# Nanobody substitutions against an ABM domain-containing protein

The target is an ABM domain-containing protein: MYGTLARARVKPGKADELARVFEQNVELPEGSISVSVLRTDSDPDQVFITGVFASREAYQRNAASPEQDARFRRMRELLVADPEWHDGEVIFARHRAEAESRA

The starting nanobody, numbered sequentially along its chain: EVQLVESGGGVVQPGGSLRLSCAASGSTVSGKIMAWYRQAPGKQRELVALIGIDGSTESADSVKGRFTISRVNAKDTVYLQMNSLRPEDTALYYCYMFEKGTSYRGYYWGQGTLVTVSS

A model of the two together, with the target as the first chain:
Amino acid sequence: MYGTLARARVKPGKADELARVFEQNVELPEGSISVSVLRTDSDPDQVFITGVFASREAYQRNAASPEQDARFRRMRELLVADPEWHDGEVIFARHRAEAESRA
Amino acid sequence: EVQLVESGGGVVQPGGSLRLSCAASGSTVSGKIMAWYRQAPGKQRELVALIGIDGSTESADSVKGRFTISRVNAKDTVYLQMNSLRPEDTALYYCYMFEKGTSYRGYYWGQGTLVTVSS
Repeated sequence: MYGTLARARVKPGKADELARVFEQNVELPEGSISVSVLRTDSDPDQVFITGVFASREAYQRNAASPEQDARFRRMRELLVADPEWHDGEVIFARHRAEAESRA
Repeated sequence: EVQLVESGGGVVQPGGSLRLSCAASGSTVSGKIMAWYRQAPGKQRELVALIGIDGSTESADSVKGRFTISRVNAKDTVYLQMNSLRPEDTALYYCYMFEKGTSYRGYYWGQGTLVTVSS
């Protein structure tokens, strides 16, 4: 697995609107495993965006694509500056299989 | 300013070969994702081949086994070796560079070089 941890600053009060842009991008790119946006408690206009892909190749193909550039520019309208991109290999991940036992 | 200049296009018979070149200036090809895209008349631009930062390569299913992307860092040049050309390979071929840094992502296109495969 391979991906990015991007640190970004939203325009004042726009964190919820940023989350809606992600929600409205219903289809995840090919090879995407997960996407999350975390708003920090210490600064409500600071977010960390994670994107994890099945492979380095899937990540690179998406990140470099003109289609991803277009999708990113829509999100960029809500940011004060370009994100800090921290690309890397996922060297450990585990999730709890939360019970989907609720009816 | 980053510039990508393609060359090597031309008219070729079916089954023939061509090698396209993409010379970069204002930046290096090392440490970048480089790609070739093509656009046939009346069609959408499509990815043909990509070479990643680590030198790994991928190509579209329609050209697998026939087209090979390569990079020579010392010349700041990317190549597309096209073998067993078919009439459906006729298109304008574009060099493309994706460049990234900690706080930067850049997307650059060449002007294209025409490949015509016809008898």

All structures and binding outcomes here are computed predictions, with no measurements behind them.

## Y96D and Y104I

Q: Do Y96D and Y104I, both in CDR3, improve complementarity with the target?

A: No, predicted binding worsens, and the starting design stays. Tyr96 rests against the target's Ala64 and hydrogen-bonds to its backbone, while Tyr104 only grazes the target's Trp85. The candidate cannot be placed reliably. A short, charged aspartate may be a poor replacement for a ring covering alanine.

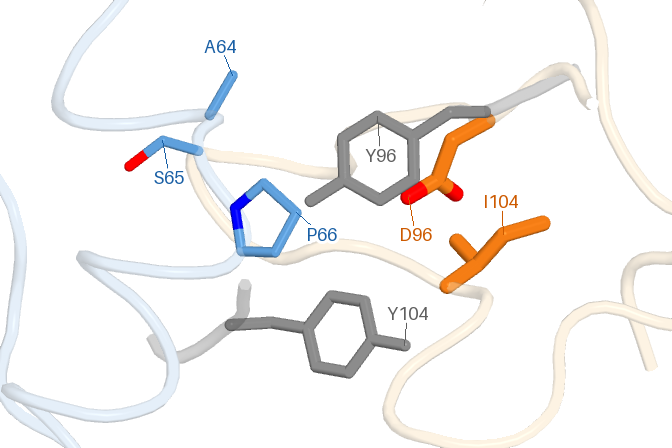
Y96D and Y104I, laid onto the earlier pose near target Ala64, Ser65 and Pro66, with old side chains gray, new ones orange and target residues blue. These views use one predicted model apiece and draw its polar contacts as dashes; only those that persist from model to model count as bonds in the text.

## I33A, K100E and G101E

Q: How is binding affected by I33A in CDR1 with K100E and G101E in CDR3?

A: Negatively, in the prediction. Ile33 lies against the target's Gln60 and Ala64, Lys100 forms a salt bridge with its Asp87, and Gly101 brushes its Trp85. No dependable pose emerges afterwards. Glutamate could repel Asp87, though the smaller Ala33 may also cost packing.

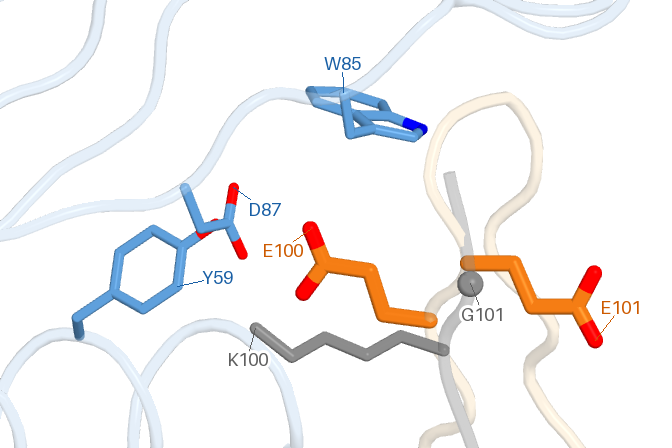
K100E and G101E near target Tyr59, Trp85 and Asp87.

## Y96F and T102K

Q: Do the CDR3 substitutions Y96F and T102K favour binding or disfavour it?

A: They are predicted to favour it, and this candidate becomes the best design so far. Phe96 gives up tyrosine's hydrogen bond but still covers the target's Ala64. Like threonine, Lys102 touches the target's Glu84 and pairs backbone to backbone with its Trp85. The binder's Tyr107 gains contact with the target's Gln68. Lysine's charge may suit the acidic Glu84.

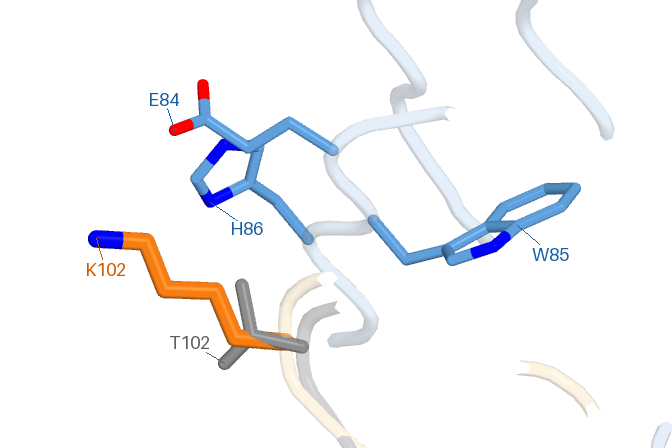
T102K beside target Glu84, Trp85 and His86.

## I53F and S103T

Q: Do I53F in CDR2 and S103T in CDR3 reduce affinity?

A: No, predicted affinity increases, and both carry forward. Phe53 keeps isoleucine's backbone hydrogen bond to the target's Gln60 and adds packing against its Tyr59 and Gln60, plausibly because the broad ring covers more of that helix. Thr103, like serine, only skims target residues Asp82 to Trp85. The binder's Ile33 loses contact with the target's Ala64.

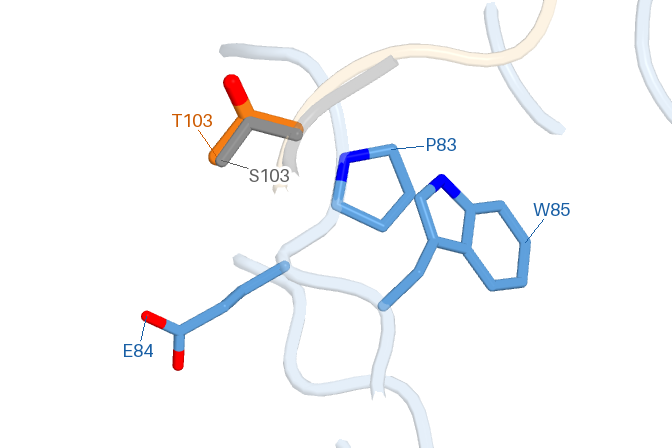
S103T near target Pro83, Glu84 and Trp85.

## K102Y and R105N

Q: What is expected of K102Y and R105N in CDR3, relative to the best design so far?

A: Binding is likely much impaired. In the best design so far, Lys102 forms a salt bridge with the target's Glu84. Arg105 forms one with its Asp87, hydrogen-bonds to its Tyr59 and lies against its Phe72 and Trp85. The candidate has no trustworthy pose, perhaps because both positive charges leave an acidic strand and asparagine lacks arginine's reach.

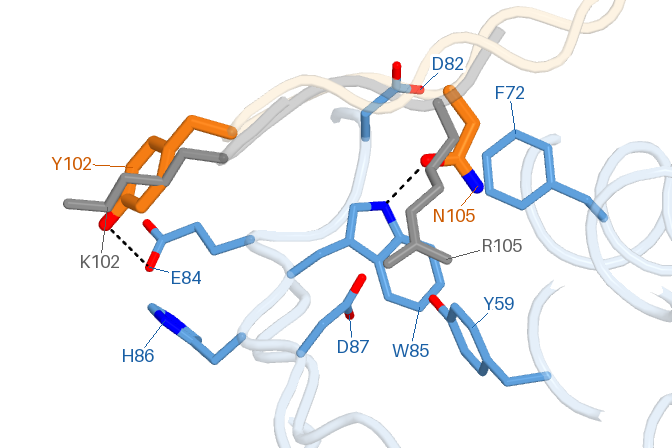
R105N and K102Y with target Tyr59, Phe72, Glu84, Trp85 and Asp87.

## S56T and Y104L

Q: Is the interaction likely to be reinforced by S56T in CDR2 and Y104L in CDR3?

A: No, it is predicted to be undermined. Ser56 brushes the target's Gln60, whereas Thr56 makes no lasting contact. Leu104 trades a faint touch on the target's Trp85 for one on its Asp82. Such marginal contacts do not explain the decline.

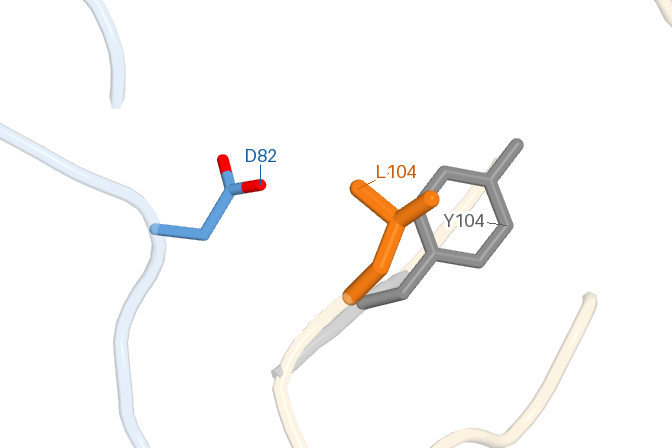
Y104L near target Asp82.

## K102T, Y104K and Y107H

Q: Do K102T, Y104K and Y107H, all in CDR3, improve complementarity?

A: Yes, predicted binding improves, and all three are kept. His107 retains tyrosine's packing on the target's Gln68, Asp69 and Phe72, and its smaller ring adds a hydrogen bond to the target's Ala63 backbone. Thr102 loses the Glu84 salt bridge but preserves the backbone pairing with Trp85, so that bridge appears dispensable. Lys104 makes no stable contact. The binder's Phe53 and Phe98 also reach the target's Tyr2 and Phe72, respectively.

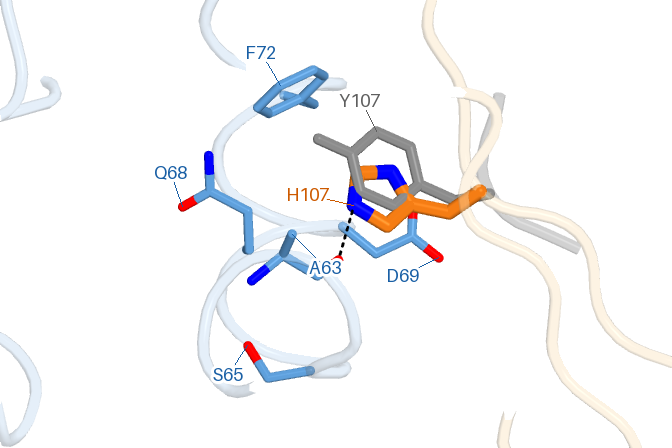
Y107H among target Ala63, Gln68, Asp69 and Phe72.

## F53I and R105Y

Q: How is binding affected by F53I in CDR2 and R105Y in CDR3?

A: Very negatively, according to the prediction. Phe53 nestles against the target's Tyr2, Arg56, Tyr59 and Gln60, while Ile53 keeps only the backbone hydrogen bond to Gln60. Tyr105 still meets the target's Phe72 and Trp85 and hydrogen-bonds to its Gln68, but loses the bonds to Asp87 and Tyr59. Lost packing and lost charge may both matter.

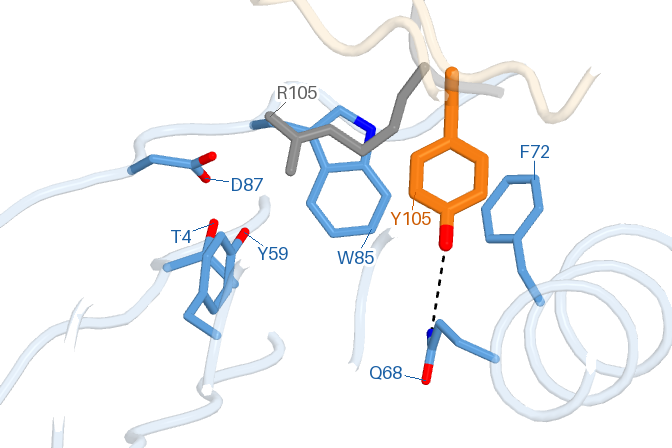
R105Y among target Tyr59, Gln68, Phe72, Trp85 and Asp87.

## F53Y and K104F

Q: Do F53Y in CDR2 and K104F in CDR3 favour binding or disfavour it?

A: They strongly disfavour predicted binding, leaving no reliable pose. Tyrosine adds just a hydroxyl, but that may be hard to accommodate where Phe53 meets the target's Tyr2 and Tyr59. Lys104 has no regular contact to lose, though a hydrophobic ring there could alter the loop.

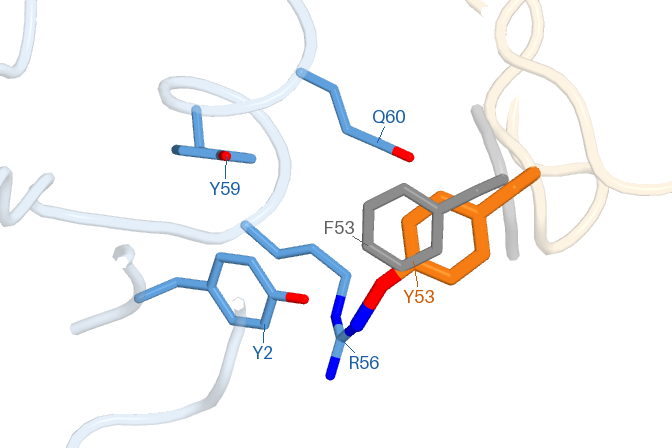
F53Y beside target Tyr2, Arg56, Tyr59 and Gln60.

## G52T and G101S

Q: Do G52T in CDR2 and G101S in CDR3 reduce affinity?

A: Yes, predicted affinity falls sharply, and the candidate's placement is uncertain. Gly52 only grazes the target's Gln60, and Gly101 its Trp85, so lost contacts explain little. Glycine permits tight spacing and unusual backbone angles, which either loop might need.

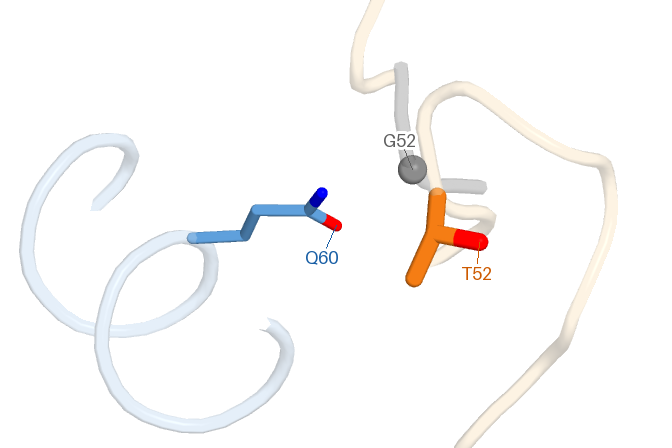
G52T near target Gln60.

## G52I, F53Y and R105Y

Q: What outcome is expected from G52I and F53Y in CDR2 with R105Y in CDR3?

A: Binding is likely impaired relative to the best design so far. Ile52, like glycine, just brushes the target's Gln60. Tyr53 does no more, losing phenylalanine's packing and backbone hydrogen bond. Tyr105 contacts the target's Gln68, Phe72 and Trp85 but cannot form a salt bridge with its Asp87. Aromatic contact seems not to cover these losses.

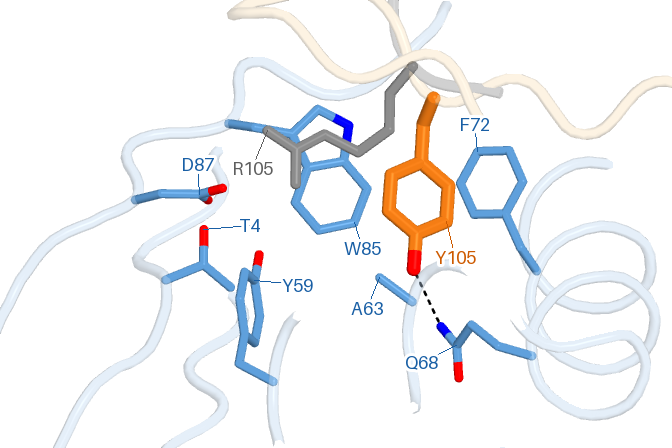
R105Y with target Tyr59, Gln68, Phe72, Trp85 and Asp87.

## I33D and T102I

Q: Are I33D in CDR1 and T102I in CDR3 likely to reinforce the interaction?

A: No, it is predicted to be severely undermined, with no convincing pose. Aspartate puts a charge where Ile33 leans on the target's Gln60, which may be costly. Thr102 binds the target's Trp85 through its backbone, which isoleucine could also do, so its role is unclear.

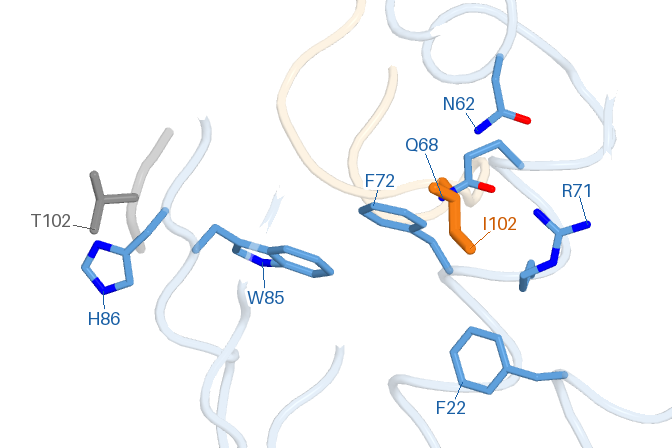
T102I, laid onto the earlier pose, with target Gln68, Phe72, Trp85 and His86.

## K32Q and D54L

Q: Do K32Q in CDR1 and D54L in CDR2 improve complementarity?

A: Yes, modelled binding improves, making this the best design so far. Neither Lys32 nor Gln32 holds a contact. Asp54 only skims the target's Arg56 and Gln60, whereas Leu54 packs against Arg56. Arginine has a long hydrocarbon stem, which may suit leucine. The gain comes although the binder's Arg105 loses its hydrogen bond to the target's Tyr59.

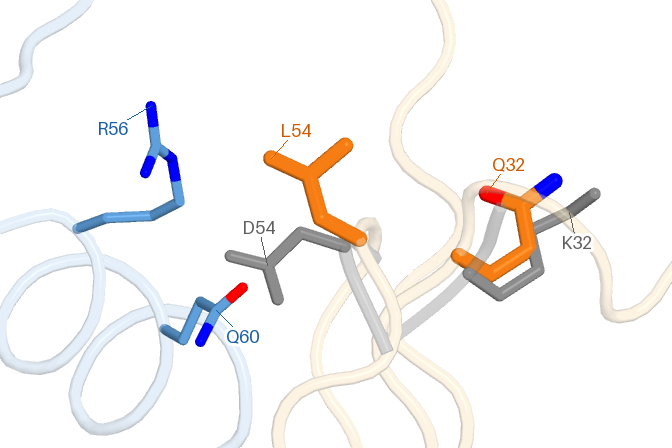
D54L and K32Q with target Arg56 and Gln60.

## F96Y and H107Y

Q: How is binding affected by F96Y and H107Y in CDR3?

A: Negatively, the prediction says. Tyr107 preserves packing on the target's Gln68, Asp69 and Phe72 but loses the hydrogen bond to its Ala63 backbone. Tyr96 takes over that bond and still covers Ala64. Meanwhile, the binder's Phe98 and Arg105 lose contact with the target's Phe72, suggesting that the larger side chains unsettle nearby packing.

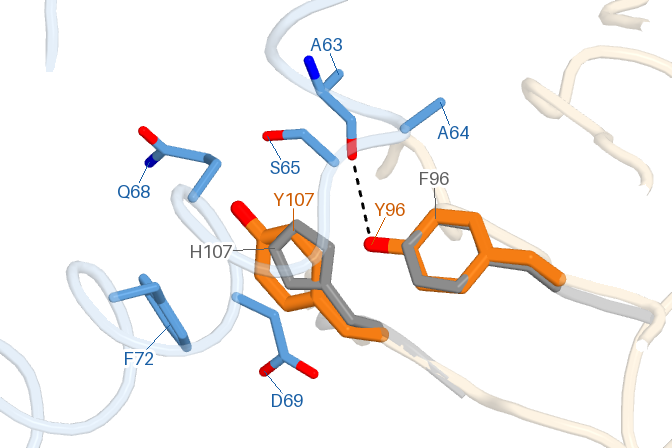
H107Y and F96Y around target Ala63, Ala64, Gln68, Asp69 and Phe72.

## L54P and S56A

Q: Do L54P and S56A in CDR2 favour binding or disfavour it?

A: They disfavour it in the model. Pro54 loses leucine's contact with the target's Arg56. Ala56 gains a backbone hydrogen bond to the target's Gln60, which serine only brushes. That apparently fails to offset the lost packing or proline's constraint on the loop.

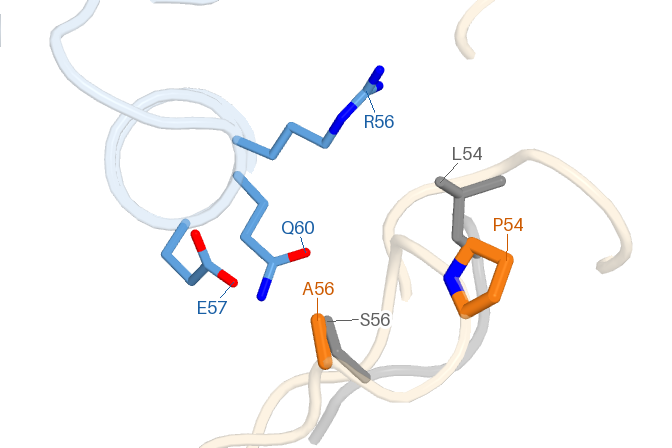
S56A and L54P near target Arg56, Glu57 and Gln60.

## L54A and R105W

Q: Do L54A in CDR2 and R105W in CDR3 reduce affinity?

A: Yes, computed affinity drops greatly. Ala54 no longer reaches the target's Arg56. Trp105 lies against the target's Gln68, Phe72 and Trp85 but gives up the salt bridge with its Asp87, and the binder's Phe53 and Phe98 also lose packing. Bulk seems a poor substitute for arginine's charge, though Ala54 may share the cost.

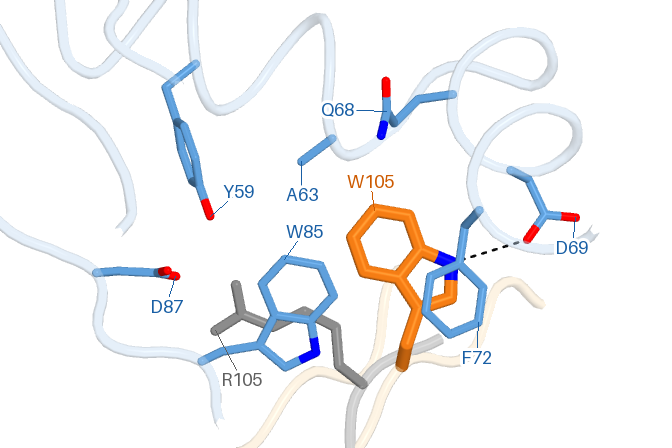
R105W among target Gln68, Phe72, Trp85 and Asp87.

## I33H and E58N

Q: What is the expected outcome of I33H in CDR1 and E58N in CDR2?

A: Binding is likely far weaker than in the best design so far, and no pose is secure. Neutral asparagine cannot reproduce Glu58's salt bridge with the target's Arg61. Histidine's polar ring may also fit poorly where Ile33 meets the target's Gln60.

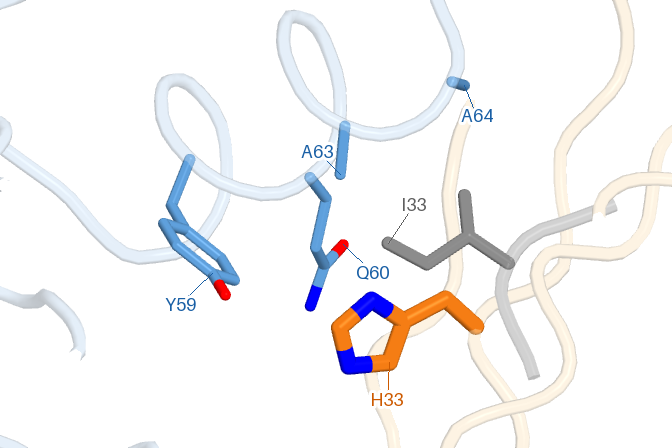
I33H near target Tyr59, Gln60, Ala63 and Ala64.

## F53I and F96L

Q: Is the interaction likely to be reinforced by F53I in CDR2 and F96L in CDR3?

A: No, it is expected to be greatly undermined. Ile53 keeps the backbone hydrogen bond but loses the ring's packing on the target's Tyr2, Arg56, Tyr59 and Gln60. Leu96 still touches the target's Ala64, while the binder's Lys100 loses Tyr2 and Tyr59. The contacts point towards position 53, without clearing Leu96.

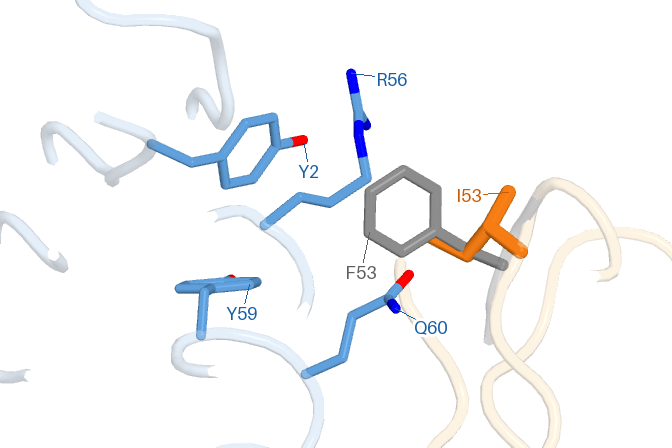
F53I beside target Tyr2, Arg56, Tyr59 and Gln60.

## F96Y, K104L and H107R

Q: Do F96Y, K104L and H107R, all in CDR3, improve complementarity?

A: No, predicted binding worsens greatly. Tyr96 still covers the target's Ala64, and Leu104 merely brushes its Asp82. Arg107 keeps the hydrogen bond to the target's Ala63 and adds a salt bridge with its Asp69, but leaves Gln68 and Phe72. The binder's Phe98 and Arg105 also lose Phe72, and its Trp109 loses a hydrogen bond to Asp69. The new charge pair apparently cannot compensate.

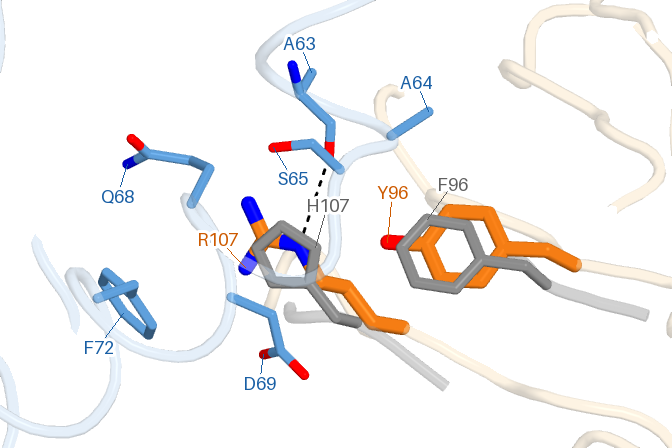
H107R and F96Y around target Ala63, Ala64, Gln68, Asp69 and Phe72.

## What this target wants from a binder

The best design overall is the candidate that adds K32Q and D54L: EVQLVESGGGVVQPGGSLRLSCAASGSTVSGQIMAWYRQAPGKQRELVALIGFLGSTESADSVKGRFTISRVNAKDTVYLQMNSLRPEDTALYYCFMFEKGTTKRGHYWGQGTLVTVSS

It also carries I53F, Y96F, S103T, Y104K and Y107H, with position 102 back to threonine. Its modelled interface is confident, and its predicted binding is far better than the starting design's.

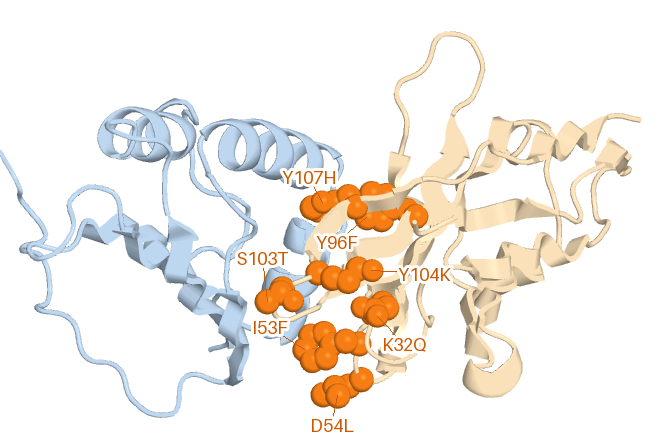
The final complex, with the target pale blue, the binder pale orange and side chains that differ from the start as orange spheres.

Substitutions always come in groups here, so individual preferences are inferences. Along the target's helix from Arg56 to Arg61, the predictions favour nonpolar packing from Ile33, Leu50, Phe53 and Leu54, with acidic Glu58 facing Arg61. Across target Ala63 to Phe72, they favour rings: Phe96 on Ala64, Phe98 on Ala63 and Phe72, framework Tyr37 and Trp109 on Pro66, and a compact, hydrogen-bonding His107. At the target's strand, they favour positive Lys100 and Arg105 at Asp87, and backbone pairing between position 102 and Trp85.

The predictions argue against neutralising or reversing those binder charges, replacing Phe53 with isoleucine or tyrosine, swapping Leu54 for alanine or proline, and putting aspartate at 33 or 96. Candidates that replace Ile33, Gly52 or Gly101 also fare worse. Above all, they disfavour buying a new hydrogen bond or salt bridge at the expense of packing around the target's Tyr59 and Phe72.